A lysine stands on a loop just past a short helix in the target, a DUF952 domain-containing protein from Cytophagales. That helix, the neighbouring strands and the chain's tail formed the site for a helical minibinder of 91 residues. All structures and outcomes here were predicted by a model and remain unverified by experiment.

Target sequence: MIYHIATQEVWNSQLQLASYFPTEFEKEGFIHLSTEAQVAVVLQRYYKGREDLLLLTVDETKLTAQLKYEPSTGNELYPHLFGGLDKSAVVKVESIPKVE

Starting binder sequence: SSRELLRRFVRRIDRMIREYRERGGKDPRRFFYRVMFKVLDFIARHAPEIDEEALRRFARRLKEAFPNLPAAKNLESIVMREYRYQKELAQ

Co-folded model of the target and the binder:
């Protein structure tokens, strides 16, 4: 399983769609995802102060777009999805506690 | 002192865990993230002042608070990787 951090507003605005596109997709051309070991670090590093976040659990075997593990912060490999996130690949949606 | 800084922080985390258990220990994954946010923030603020072996011992003990949580499986490596990254940035 891999994970995606979404804002509640953007996720809820697309509930009726078959694919999900986070706000940054248009500019960056891919969706940021995380391994389980990377989630807490990403949240603390980039989402401090947020309390409107959802954690999406993603079954990567159900993704239709290309998934690549590419270097990012600290030269660590992160999963990047080059297309929309299939809703059928999202197996769980849960709230994240405030990032303090 | 640096040793006292870490000790005081560890006592704060232990108090969080104790209170969580007293309130029924619900939603351990959500609580794990609350704890990890504080631990990683502490590392980001204080990495050069933290003794590496003391931090490693704390991380090993902290994992024991989440014995059946898959997200906590790699707790020590998450903590120590962030510690090393933050120390490198401080150089």
């Amino acid at each position: 399983m891999i994970y995606h951090i979404a804002t509640q507003e953007v996720w809820n605005s697309q509930l009726q769609l078959a694919s999900y596109f986070p706000t940054e997709f248009e500019k960056e051309g891919f969706i940021h995802l995380s391994t389980e070991a990377q989630v807490a670090v990403v949240l603390q590093r980039y989402y401090k102060g947020r309390e409107d976040l959802l954690l999406l659990t993603v079954d990567e075997t159900k993704l239709t777009a290309q998934l690549k593990y590419e270097p990012s912060t600290g030269n660590e490999l992160y999963p990047h999805l080059f297309g929309g996130l299939d809703k059928s690949a999202v197996v769980k949606v849960e709230s994240i506690p405030k990032v303090e | 002192s640096s040793r006292e800084l870490l000790r005081r922080f560890v006592r704060r985390i232990d108090r969080m865990i104790r209170e969580y258990r007293e309130r029924g220990g619900k939603d351990p994954r959500r609580f794990f993230y609350r704890v990890m946010f504080k631990v990683l923030d502490f590392i980001a603020r204080h990495a050069p002042e933290i003794d590496e072996e003391a931090l490693r011992r704390f991380a090993r003990r902290l994992k024991e608070a989440f014995p059946n949580l898959p997200a906590a499986k790699n707790l020590e490596s998450i903590v120590m990787r962030e510690y090393r990254y933050q120390k490198e940035l401080a150089q």

The binder met the site with its second and fourth helices. Nonpolar side chains lay across the target's Ala37, Val39, Ala40, Val41, Leu43 and Pro97, while charged ones paired with its Glu36, Arg45, Lys48, Glu76, Glu94 and Glu100. Every mutation below was made in the binder, and each design was built on and compared with the running best, initially the starting sequence.

## Design 1: positions 30 and 71

With tyrosines in place of Arg30 and Ala71, the design ranked worse and was set aside. On the second helix, Tyr30 still lay against the target's Pro97 but lost the arginine's hydrogen bond to Ser95. On the fourth, Tyr71 kept contact with the target's Glu36 and added a backbone hydrogen bond. Either bulky ring could have been responsible.

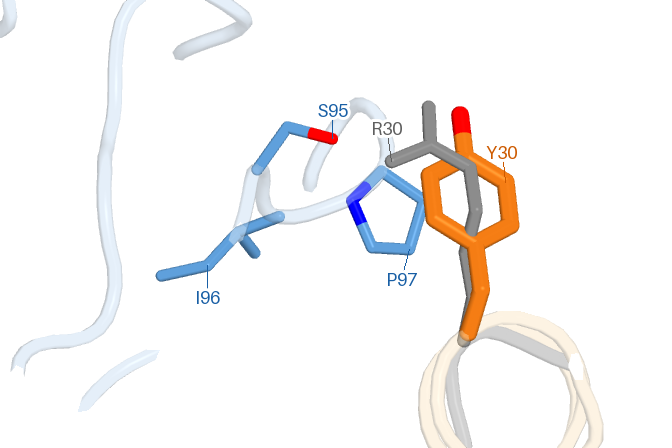
Tyrosine in place of Arg30 near Ser95, Ile96 and Pro97, with the old side chain gray, the new one orange and target residues blue. In every panel, a dashed line is a polar contact in that particular model; the discussion ignores those that don't recur across predictions.

## Design 2: positions 33 and 71

Histidine in place of Tyr33, with isoleucine in place of Ala71, ranked far worse. The model could not place this binder reliably. Tyr33 had covered the target's Val39, Ala40, Leu55 and Pro97, a nonpolar patch that may suit polar histidine poorly, although Ile71 could share the blame.

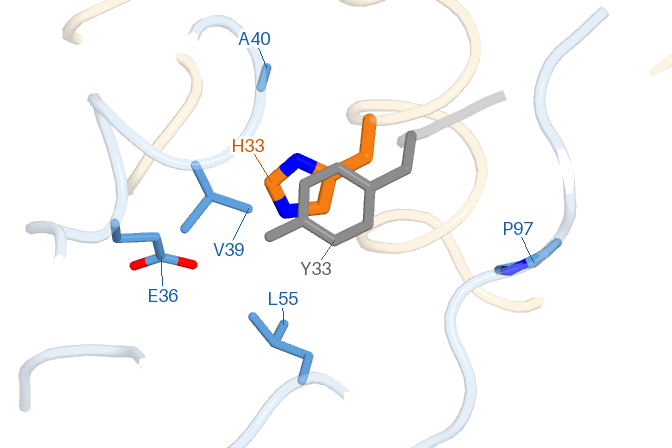
Histidine in place of Tyr33, with the target's Glu36, Val39, Ala40, Leu55 and Pro97.

## Design 3: position 71

Valine in place of Ala71 was predicted to stabilize the complex and became the running best. Like alanine, it rested against the target's Glu36. Its two extra carbons plausibly filled that space more snugly.

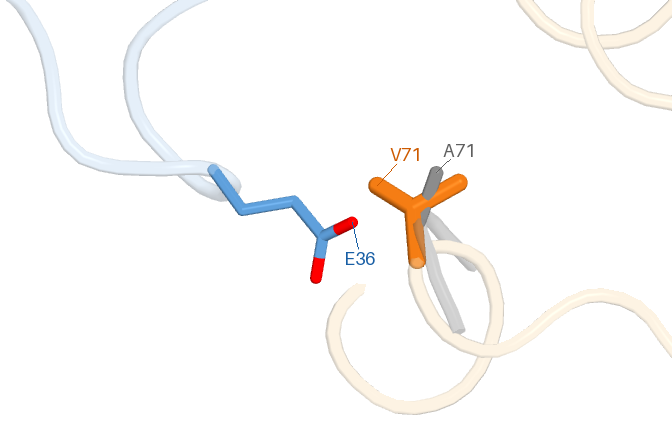
Valine in place of Ala71, beside the target's Glu36.

## Design 4: position 81

The binder was predicted to bind worse with glutamate in place of Arg81. From the fourth helix, the arginine had leaned on the target's Glu76 and formed a salt bridge with it. The mutation put two negative charges together instead, the likely cause of the decline, and Arg81 stayed.

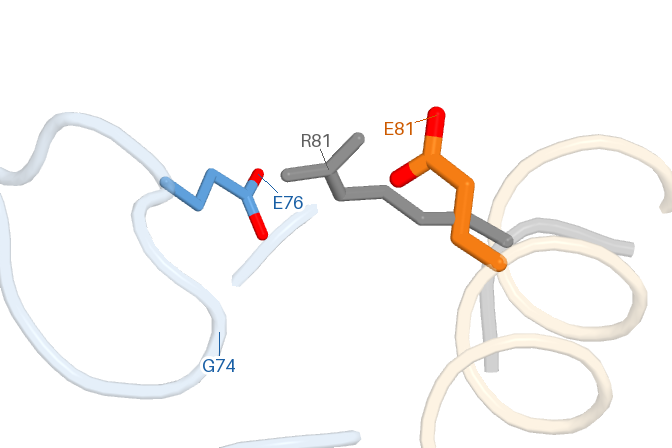
Glutamate in place of Arg81, with the target's Gly74 and Glu76.

## Design 5: positions 33 and 86

Leucine in place of Tyr33 and tyrosine in place of Gln86 together ranked better, and both were carried forward. Leu33 kept the target's Val39 and Ala40 but did not reach Leu55 or Pro97. Tyr86, on the fourth helix, formed a hydrogen bond to the target's Gln44, where glutamine had made no lasting contact. The binder's Arg29 also gained a hydrogen bond to the target's Tyr3, so the benefit had several possible sources.

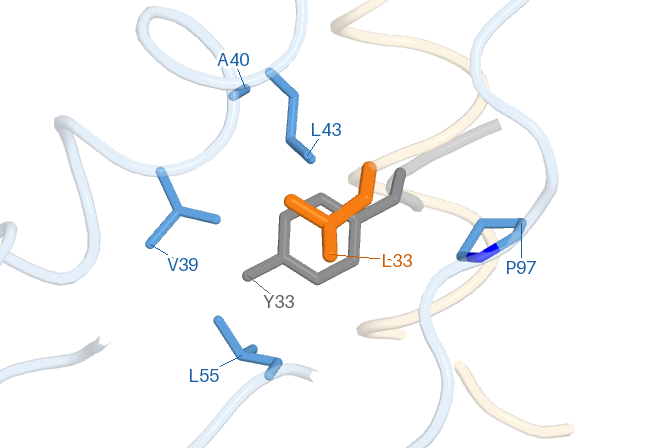
Leucine in place of Tyr33, with the target's Val39, Ala40, Leu43, Leu55 and Pro97.

## Design 6: positions 36 and 82

A design with leucine in place of Met36 and serine in place of Glu82 ranked far worse. Leu36 touched the target's Ala40 just as methionine had. Serine, short and uncharged, gave up Glu82's contact with the target's Val41 and its salt bridge to Arg45. That loss seemed the likelier cause, though the binder's Arg29 also let go of the target's Tyr3 and Glu36.

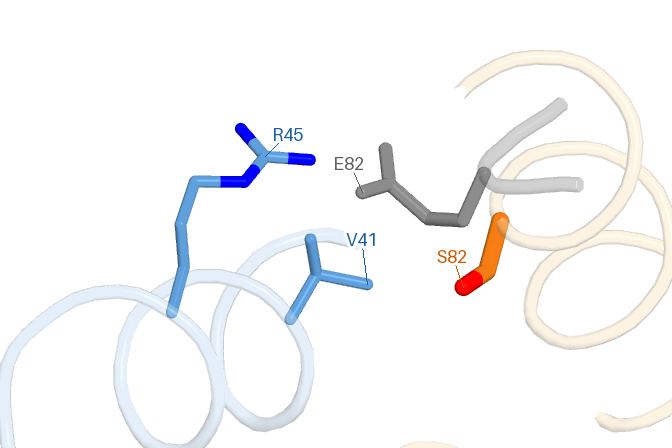
Serine in place of Glu82, near the target's Val41 and Arg45.

## Design 7: position 41

Histidine in place of Asp41 was predicted to destabilize the complex severely. No dependable binding arrangement emerged. The aspartate, on the second helix, had formed a salt bridge with the target's loop lysine, Lys48. A bulkier, mostly neutral ring could not supply that charge, which suggested that the pairing helped anchor the binder.

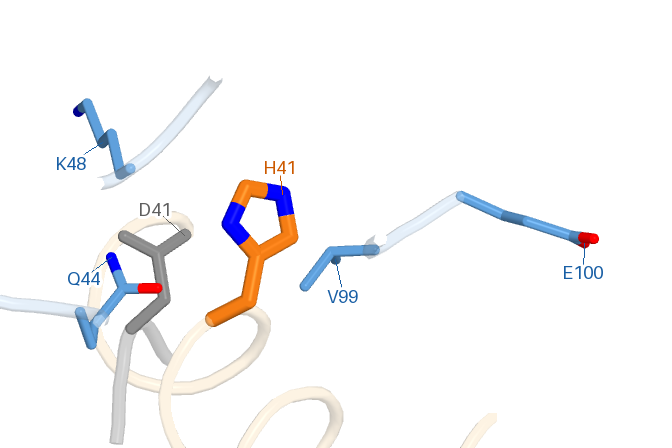
Histidine in place of Asp41, with the target's Gln44, Lys48, Val99 and Glu100.

## Design 8: positions 29 and 41

Asparagine in place of Arg29, alongside serine in place of Asp41, ranked far worse. Arg29 had bridged the target's Glu36 and Glu94 and hydrogen-bonded to Tyr3; of these, asparagine reached only Glu36. Ser41 lost the target's Lys48 and merely grazed Gln44. The binder shifted on the site, perhaps because both ends of the second helix's contact surface had lost their charge pairs.

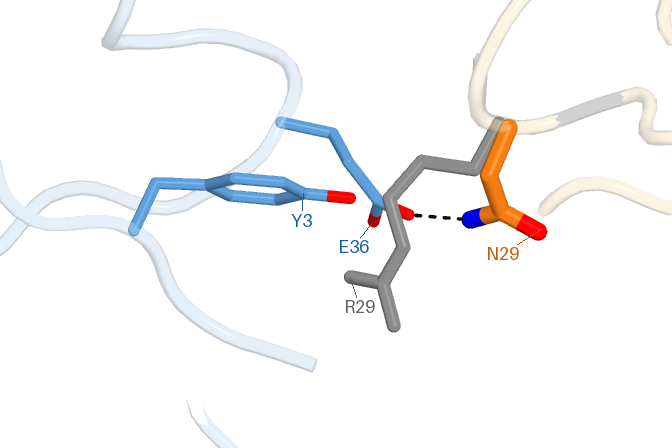
Asparagine in place of Arg29 near the target's Tyr3 and Glu36, with the old binder laid onto the new pose.

## Design 9: position 41

With glutamate in place of Asp41, predicted binding was worse. Glutamate kept the salt bridge to the target's Lys48, packed against that lysine and added a hydrogen bond to Gln44, so the contacts did not explain the result. The longer side chain may have cost more to hold in position.

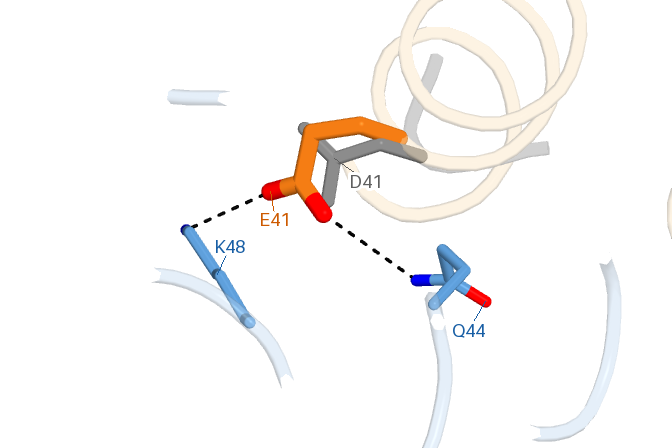
Glutamate in place of Asp41, with the target's Gln44 and Lys48.

## Design 10: positions 33 and 82

Combining isoleucine in place of Leu33 with tryptophan in place of Glu82 gave a far worse ranking. The model found no convincing placement. Tryptophan removed the charge facing the target's Arg45 and added bulk, while isoleucine, branched near the backbone, may have fitted Val39 and Ala40 less well. Their effects could not be separated.

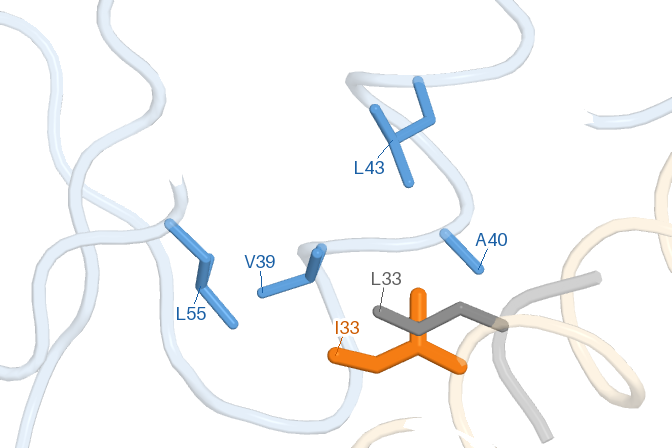
Isoleucine in place of Leu33, with the target's Val39, Ala40, Leu43 and Leu55.

## Design 11: position 32

Tyrosine in place of Phe32 ranked better and joined the running best. Neither ring, on the second helix, made steady contact with the target, and the binder's Met36 and Asn74 lost packing against the target's Ala40 and Ala37, respectively. The contacts left the gain unexplained; an effect within the binder was possible.

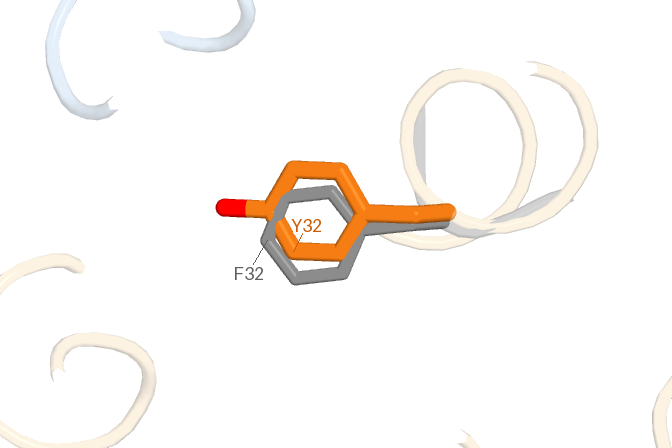
Tyrosine in place of Phe32, with no target residue close enough to be drawn.

## Design 12: positions 41 and 82

The complex was predicted to be greatly destabilized by serine in place of Asp41 and lysine in place of Glu82. Ser41 again lost the salt bridge to the target's Lys48. Lys82 hydrogen-bonded to the target's Gln44 but brought a positive charge next to Arg45. Losing both acidic partners for this basic patch probably outweighed the new bond.

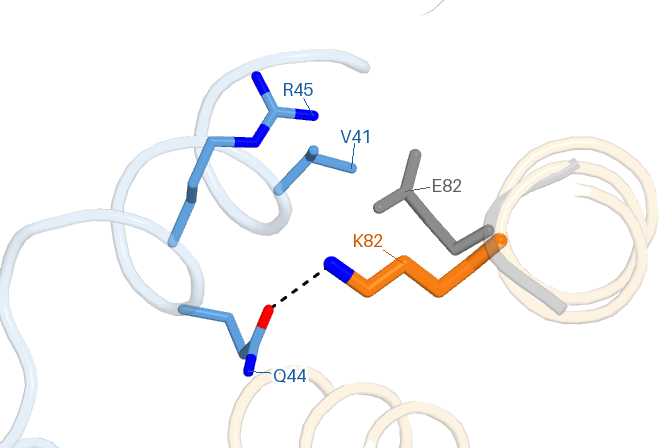
Lysine in place of Glu82, with the target's Val41, Gln44 and Arg45.

## Design 13: positions 30 and 33

Histidine in place of Arg30, with tyrosine in place of Leu33, ranked worse. His30 kept the target's Pro97 and the hydrogen bond to the Ser95 backbone, but lost the bond to that serine's side chain. Tyr33 traded the target's Leu43 for Pro97, and the binder's Arg29 lost its bond to Tyr3. Together with design 5, this hinted that leucine suited position 33 better, though neither design tested it alone.

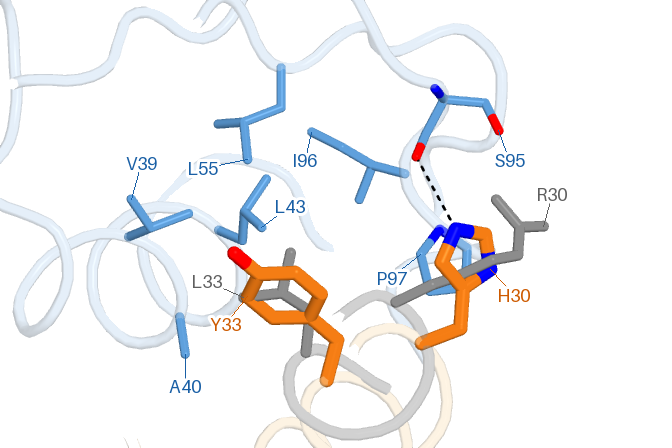
Histidine in place of Arg30 and tyrosine in place of Leu33, with the target's Val39, Ala40, Leu43, Leu55, Ser95, Ile96 and Pro97.

## Design 14: positions 74 and 85

Glutamate in place of Asn74 and arginine in place of Tyr85 were together predicted to bind better, and both entered the running best. Both lay on the fourth helix, where position 74 only brushed the target's Ala37 before and after. Arg85 gave up tyrosine's packing on the target's Arg45 and Thr73 and sat near the like charge of Arg45. The binder's Met36 regained the target's Ala40, but the contacts offered no clear reason for the improvement.

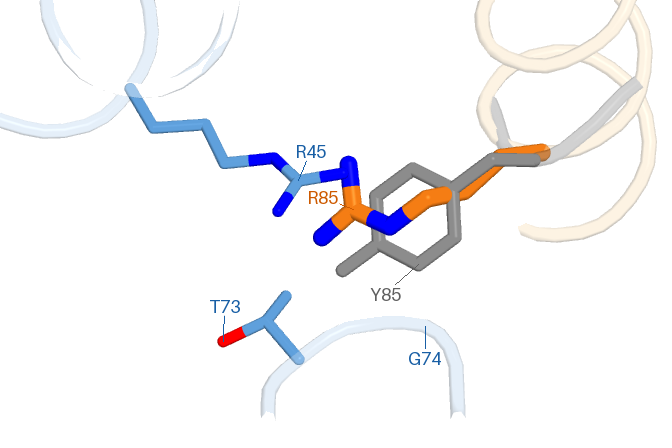
Arginine in place of Tyr85, with the target's Arg45, Thr73 and Gly74.

## Design 15: positions 29 and 40

With leucine in place of Arg29 and phenylalanine in place of Leu40, the ranking was worse. Leu29 exchanged salt bridges to the target's Glu36 and Glu94 for nonpolar contact with Tyr3 and Leu55. Phe40, on the second helix, covered the target's Ala40, Val41 and Gln44 as leucine had, but the neighbouring Asp41 lost the target's Lys48. The added packing apparently did not repay the lost charge pairs.

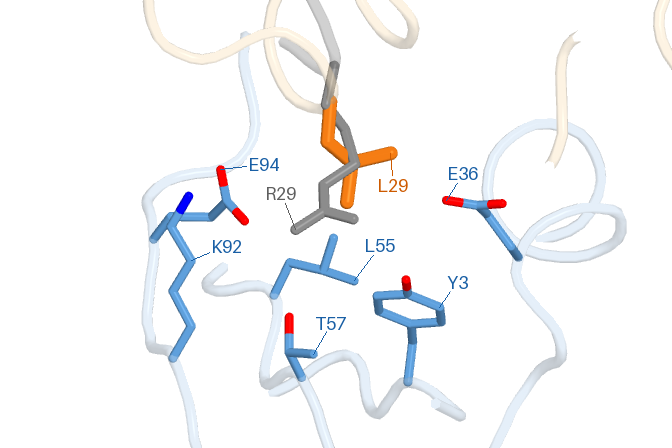
Leucine in place of Arg29, with the target's Tyr3, Glu36, Leu55, Thr57, Lys92 and Glu94.

## Design 16: position 30

Leucine in place of Arg30 left the ranking essentially unchanged, and the arginine was retained. Leucine lost the hydrogen bonds to the target's Ser95 and the contact with Pro97, settling against Glu94 instead. Those bonds therefore seemed dispensable, and their loss alone was unlikely to explain designs 1 and 13.

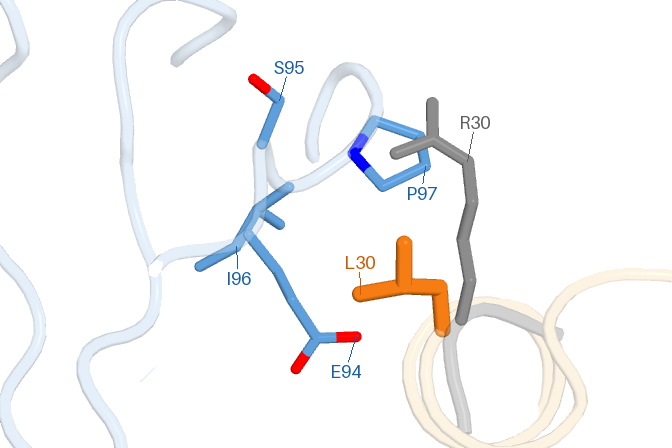
Leucine in place of Arg30, with the target's Glu94, Ser95, Ile96 and Pro97.

## The resulting binder

Design 14 was the best overall and ranked far better than the start, with a confidently predicted interface. It carried Tyr32, Leu33, Val71, Glu74, Arg85 and Tyr86.

Final binder sequence: SSRELLRRFVRRIDRMIREYRERGGKDPRRFYLRVMFKVLDFIARHAPEIDEEALRRFARRLKEAFPNLPVAKELESIVMREYRRYKELAQ

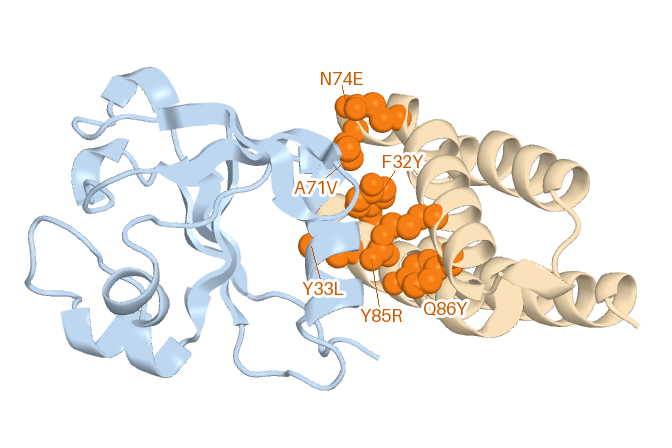
The whole final complex, with the target pale blue, the binder pale orange and side chains that differ from the start as orange spheres.

## What the target wants

The predictions favored a nonpolar centre, with the binder's Leu33, Met36, Phe37, Leu40 and Ile78 covering the target's Ala37, Val39, Ala40, Val41, Leu43 and Val99. Valine was preferred to alanine at binder position 71, against the target's Glu36. The binder's Tyr86 offered a hydrogen bond to the target's Gln44, though its benefit was never isolated.

Around that centre, the predictions favored matched charges. Single mutations supported aspartate at binder position 41, facing Lys48, over even glutamate, and arginine at 81, facing Glu76. Paired mutations pointed to glutamate at 82 for the target's Arg45, and arginine at 29 for its Glu36 and Glu94. Binder position 30 tolerated leucine, while Tyr32 and the Glu74 and Arg85 pair helped for unclear reasons.

The changes to avoid, on this computed evidence, were removing or reversing the charges at binder positions 29, 41, 81 and 82 and, less certainly, placing histidine or isoleucine at 33. Extra contacts alone were a poor guide to a better design.